Mutating a nanobody against a bacterial iron chaperone

A phenylalanine on a helix of the target, an iron chaperone from Bacilli, offered its aromatic ring to the nanobody studied here. Around it lay a hydrophobic patch, with polar and charged residues at either end. All structures and verdicts on binding below were computed, and none was checked by experiment.

Target sequence, possibly one domain of the protein: MDNKLEFTTIEEYITQAPAETKAVLQKIRETIQAAVPEATEKISYQMPTFYFEGNLVHFAVAKNHYGFYPAPSGITAVEAKLGKYKYSKGAVQFPINEEVPYDLIREMTLFRLAENKQKAAEKLAKKKKK

Starting nanobody: QVQLQESGGGLVQAGGSLRLSCAVSGITISKYFMYWYRQAPGKQRELVAIILTRGSTVYADSAKGRFTISRDNTKNTVYLQMDNLKPEDTAVYYCNALRKRTRYWGQGTQVTVSS

Folding the sequences together gives this model.
Amino acid sequence: MDNKLEFTTIEEYITQAPAETKAVLQKIRETIQAAVPEATEKISYQMPTFYFEGNLVHFAVAKNHYGFYPAPSGITAVEAKLGKYKYSKGAVQFPINEEVPYDLIREMTLFRLAENKQKAAEKLAKKKKK
Amino acid sequence: QVQLQESGGGLVQAGGSLRLSCAVSGITISKYFMYWYRQAPGKQRELVAIILTRGSTVYADSAKGRFTISRDNTKNTVYLQMDNLKPEDTAVYYCNALRKRTRYWGQGTQVTVSS
């Protein structure tokens, strides 16, 4: 039976994750926290999510991989470094049995922060003209 | 032909400062996100700083408060001001330009910080 887990925080998500994945999930969380200390945590799309002037990144664990979701632009920004990973327009998979590339996660997260900061500044500039 | 040419590296004592330059030809940097990366011996290349087309900047944790990325669109040049340098800042520093799916790399400039 596939039970739907209930969680409203990243901490609750990690607490309910498979025991062998908890340390890596926590390190992914901490990598993002260190990169963007001003971001807030939330749950979106039933996934751990970091937010700053909009959603920044999401992450999750599946049976055989960790999923990282830095939006399509975040994937494009590092695409040359993704050669061995399975990835799609807005997602990349990191195998559970391999070391997670925390530096790459940091880079994608910082790119998304830069984008959200620019969009927020553009939105503010439009409000001043009104 | 697009070229990104870094300069301004060298040997410096800990606590010192360097200003790296990245002179760009073949593209107009005002339309590009501009980056500095670095790669220390035996380590993977890591992001140092980003400056977006409208001037927003972000920094890796290791660079915050010490490094400043800037650009001069009229000179088609990107800078990295590095203050209070530490031996762990020793690396080859690379300039990089990104627009949509197109990314260009420089060849790098060596920065060596002695204790």
């Amino acid at each position: 039976m596939d039970n739907k887990l209930e969680f409203t925080t990243i901490e609750e998500y990690i607490t309910q994750a498979p025991a062998e994945t908890k340390a890596v999930l926590q390190k992914i969380r901490e990598t993002i926290q260190a990169a963007v200390p001003e971001a807030t945590e939330k749950i979106s799309y039933q996934m751990p999510t970091f937010y700053f002037e909009g959603n920044l990144v999401h992450f999750a664990v599946a049976k055989n991989h960790y999923g990282f979701y830095p939006a399509p632009s975040g994937i494009t920004a590092v695409e040359a470094k993704l050669g061995k990973y399975k990835y799609s327009k807005g997602a990349v998979q990191f195998p559970i049995n391999e070391e997670v590339p925390y530096d790459l996660i940091r880079e994608m997260t910082l790119f998304r922060l830069a984008e959200n900061k620019q969009k927020a500044a553009e939105k503010l500039a439009k409000k001043k003209k009104k | 032909q697009v070229q990104l040419q870094e300069s301004g590296g060298g040997l410096v004592q800990a606590g010192g400062s360097l200003r790296l330059s990245c002179a760009v030809s073949g593209i107009t940097i005002s339309k590009y996100f501009m980056y500095w990366y670095r790669q220390a011996p035996g380590k993977q290349r890591e992001l140092v700083a980003i400056i977006l087309t409208r001037g927003s900047t972000v920094y890796a944790d290791s660079a915050k408060g010490r490094f400043t990325i800037s650009r001069d669109n009229t000179k088609n040049t990107v800078y990295l001001q590095m203050d209070n340098l530490k031996p762990e800042d020793t690396a080859v520093y690379y300039c990089n330009a990104l627009r949509k799916r197109t990314r260009y790399w420089g060849q790098g400039t060596q920065v060596t910080v002695s204790s």

Residues are numbered sequentially along each chain, without an antibody numbering scheme. In the starting model, the nanobody's CDR1 rested on that phenylalanine, F111, while CDR2 followed the helix from L110 to E122. Framework residues met the target's E107 and L110, and CDR3 reached its A77. Each round made one nanobody mutation in the running best, initially the starting design, and was judged against it.

Round 1 tested T57R in CDR2, where the threonine made a backbone hydrogen bond to the target's K117. The mutation was predicted to be deleterious, and no reliable binding pose emerged. Arginine has the same backbone groups, so that bond does not explain the result, though a positive charge near a lysine may have been unwelcome.

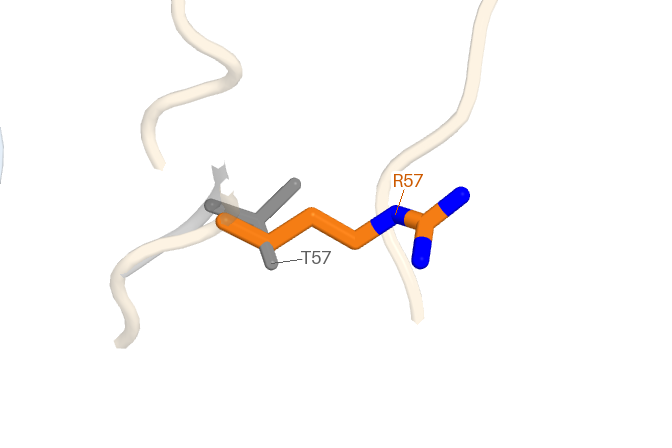
T57R, with no target residue near enough to draw; close-ups show the old side chain in gray, the new in orange and target residues in blue. The close-ups each come from a single predicted structure, whose polar contacts are dashed; the text goes by what most predictions agree on, which may be fewer bonds.

Round 2 introduced S56K at a CDR2 serine that lay against the target's Q118. Predicted affinity decreased. The variant could not be placed with confidence, perhaps because a long, positive lysine fitted poorly so close to the helix and its K117.

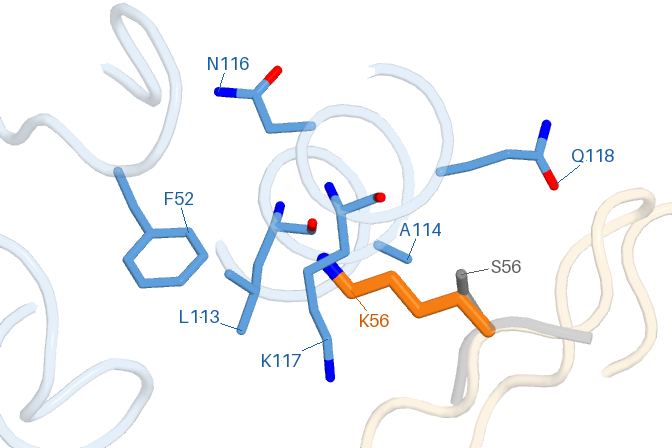
S56K laid onto the earlier pose, with target residues including A114, K117 and Q118.

In round 3, L52E replaced a CDR2 leucine that packed against A114 and Q118 of the target. The calculation disfavored it and left the pose uncertain. Burying a carboxylate against an alanine means shedding water with little in return, which was a likely cost here.

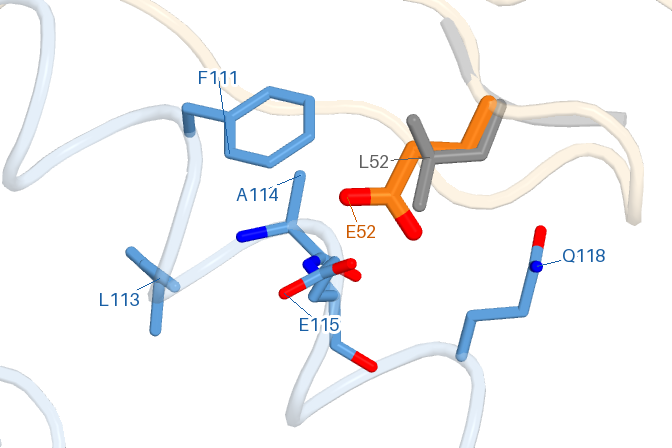
L52E laid onto the earlier pose, with the target's F111, L113, A114, E115 and Q118.

Round 4 tried V58N, at a CDR2 valine nestled among the target's L110, L113 and A114. This was expected to hurt, and no convincing complex was found. Asparagine is close to valine in size, but its amide probably lacked hydrogen-bond partners on that nonpolar patch.

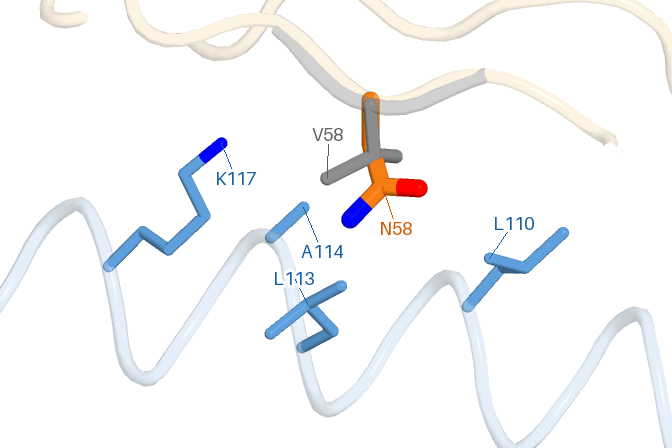
V58N laid onto the earlier pose, with the target's L110, L113, A114 and K117.

Round 5 brought R54Y to CDR2. The arginine lay along the target's Q118 and E122 and bonded to Q118 through its backbone. Tyrosine was predicted to be harmful, with no dependable pose. A flexible, positive side chain presumably suited the acidic E122 better than a neutral ring did.

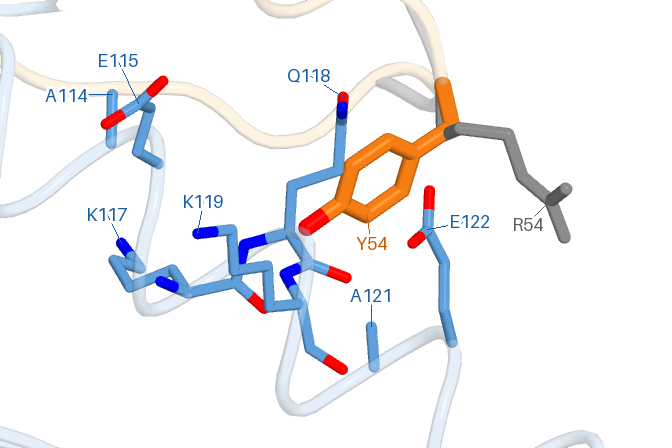
R54Y laid onto the earlier pose, with target residues including Q118 and E122.

Round 6 made Y59F, removing the hydroxyl from a CDR2 tyrosine that only grazed the target's L110. The change was predicted to be neutral and was not kept. Phenylalanine grazed L110 too, suggesting that the hydroxyl contributed little at this edge of the interface.

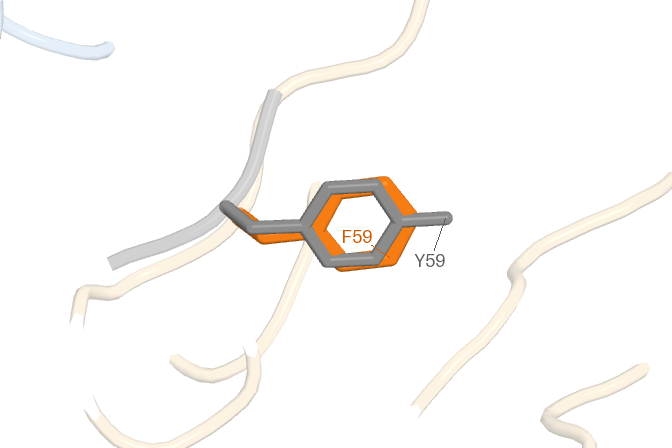
Y59F, with no target residue near enough to draw.

Round 7 returned to the leucine on the target's A114 and Q118 with L52D. Predicted affinity fell, and the pose was again unresolved. Aspartate resembles leucine in shape more than glutamate does, so the shared problem was probably polarity where nonpolar packing was needed.

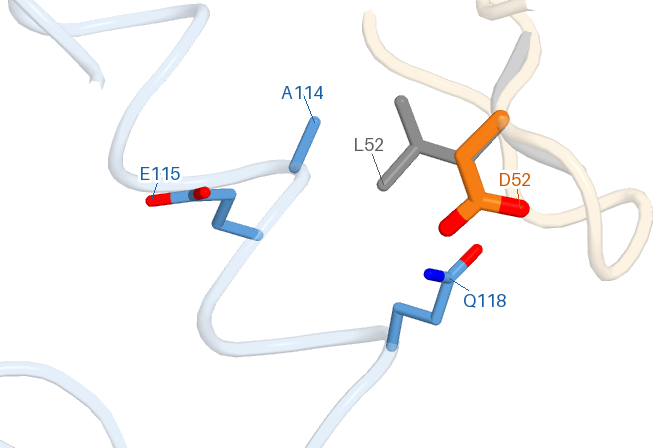
L52D laid onto the earlier pose, with the target's A114, E115 and Q118.

In round 8, Y35R changed a CDR1 tyrosine that packed on the target's F111. It was disfavored by the calculation, which gave no trustworthy pose. Arginine can stack on aromatic rings, but this spot apparently did not accommodate its charge.

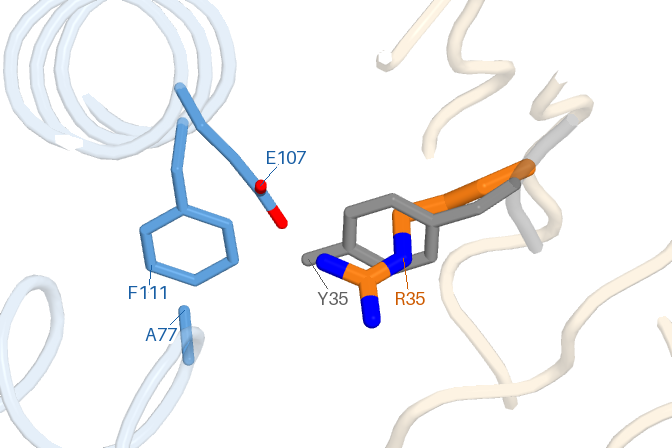
Y35R with the target's A77, E107 and F111.

Round 9 tested F33S, at the other CDR1 ring resting on the target's F111. The mutation was predicted to be beneficial, and the variant became the running best. Serine made no consistent contact with the target, so new contacts do not explain the gain. One possibility is that the bulky ring had crowded the interface.

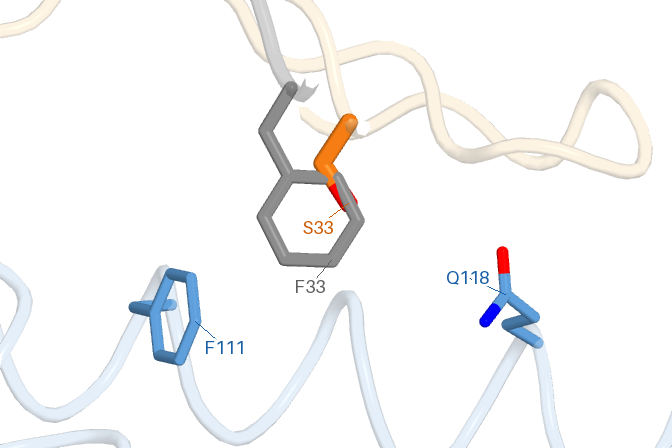
F33S with the target's F111 and Q118.

Round 10 added Y35F to the F33S design, in which the tyrosine now only brushed the target's F111. Predicted affinity increased greatly, making F33S/Y35F the running best. The phenylalanine packed against F111. Together with the arginine result, this suggested that the position preferred a purely nonpolar ring, with no hydroxyl or charge to bury.

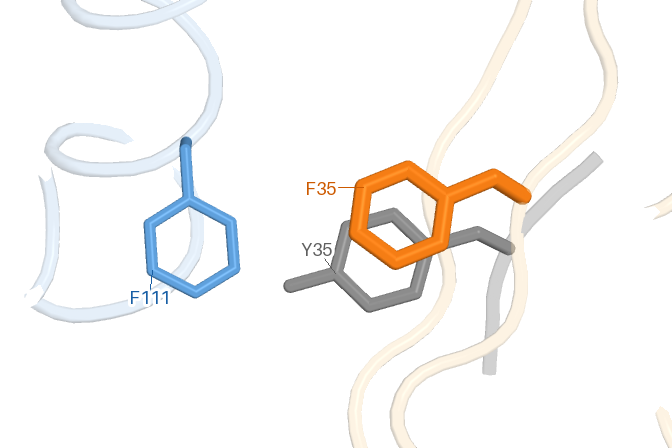
Y35F with the target's F111.

Round 11 tried T53D in CDR2. The threonine had originally hydrogen-bonded to the target's Q118 but had little contact with it in the running best. The mutation was expected to help a great deal, and F33S/Y35F/T53D was carried forward. Aspartate formed a hydrogen bond to Q118, and the nanobody's G55 gained a backbone bond to the same residue. A carboxylate is a good acceptor for a glutamine amide, and it may also have settled the loop around it.

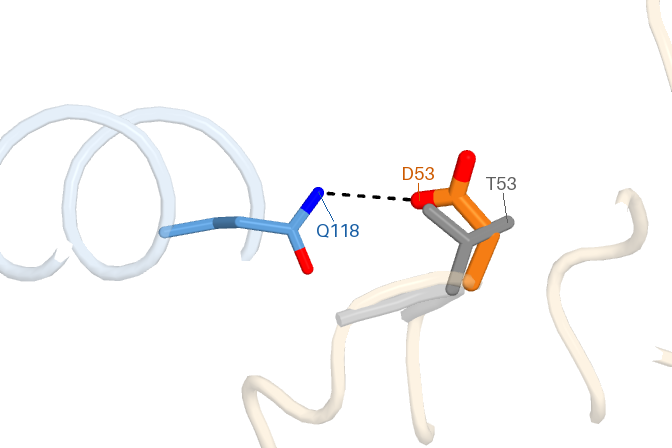
T53D with the target's Q118.

In round 12, V58I lengthened the valine that sat on the target's L110, L113 and A114. The substitution was predicted to be deleterious. Isoleucine kept those contacts and also reached K117, so touching more of the target was no guarantee of improvement. Given the asparagine result, the position seemed to need both valine's nonpolar character and its compact size.

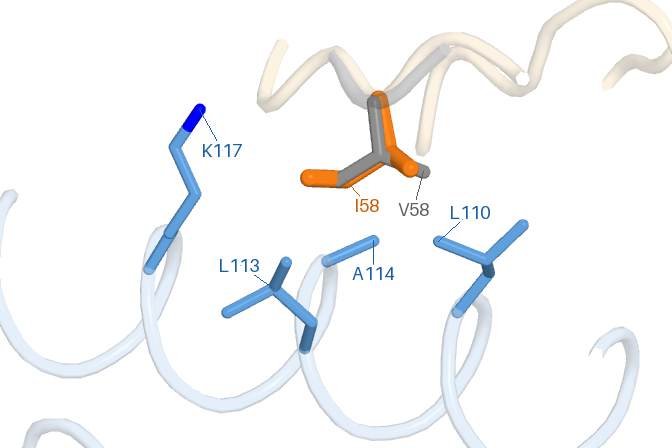
V58I with the target's L110, L113, A114 and K117.

Round 13 made S33M in CDR1, where the serine was at most in glancing contact with the target's F111. Predicted affinity decreased. Methionine packed on F111, as the original phenylalanine had, and both fared worse than serine. Bulk here probably interfered with the fit of neighboring residues.

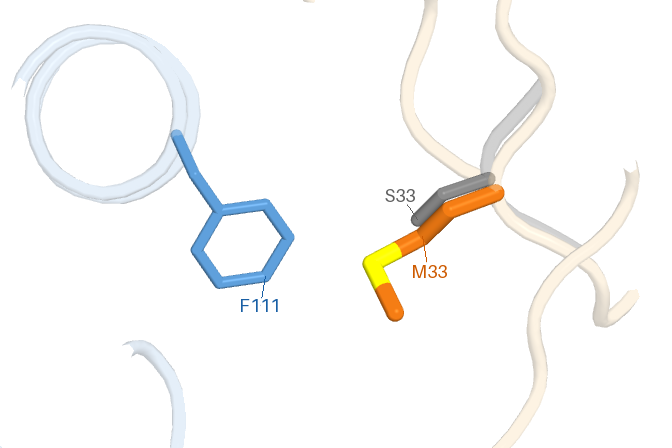
S33M with the target's F111.

Round 14 tested L52N, at a leucine that by now packed against the target's F111, A114, E115 and Q118. It was predicted to be very harmful. The nanobody adopted a different pose, in which asparagine merely skimmed the target's L5. Since even an uncharged polar residue was disfavored, the loss of hydrophobic packing was a likely cause common to the substitutions here.

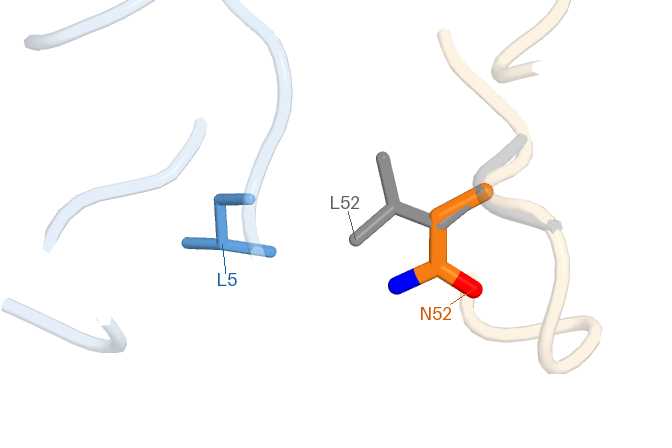
L52N with the target's L5, the old binder laid onto the new pose.

Round 15 introduced R54D. In the running best, the arginine retained its packing and its backbone bond to the target's Q118, and also formed a salt bridge with E122. The calculation strongly disfavored the mutation and found no credible pose. Like tyrosine, aspartate gave up the positive charge, and it probably repelled E122 as well.

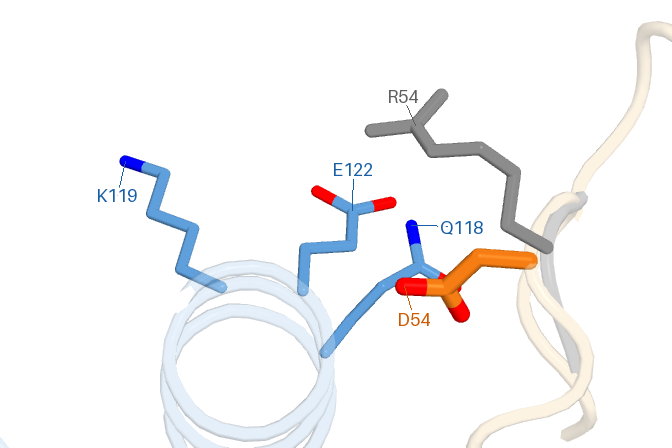
R54D laid onto the earlier pose, with the target's Q118, K119 and E122.

The best design overall was F33S/Y35F/T53D, predicted to bind far better than the start, with a confidently modelled interface.

Final nanobody: QVQLQESGGGLVQAGGSLRLSCAVSGITISKYSMFWYRQAPGKQRELVAIILDRGSTVYADSAKGRFTISRDNTKNTVYLQMDNLKPEDTAVYYCNALRKRTRYWGQGTQVTVSS

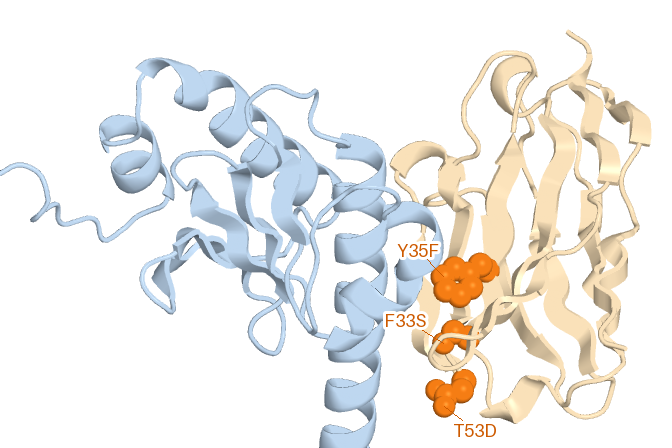
The final complex, with the target in pale blue, the nanobody in pale orange and the mutated side chains as orange spheres.

Against this target, the predictions favored nonpolar side chains of the right size over the helix: phenylalanine at nanobody position 35 on F111, leucine at 52 on F111 and A114, and valine at 58 on L110, L113 and A114. Further along, they favored aspartate at 53 to bond with the target's Q118 and arginine at 54 to pair with its E122, with the original S56 and T57 left in place.

Other modelled contacts went untested. The nanobody's Y37 hydrogen-bonded to E107, and its L47 and I50 extended the packing on L110. In CDR3, L98 and R103 met the target's A77, while R101 formed a salt bridge with E79.

The calculations argued against bulk at nanobody position 33, a hydroxyl or positive charge at 35, polar residues at 52 and 58, and even an extra methylene at 58. They also disfavored losing the arginine at 54 or placing long, positive side chains at 56 and 57.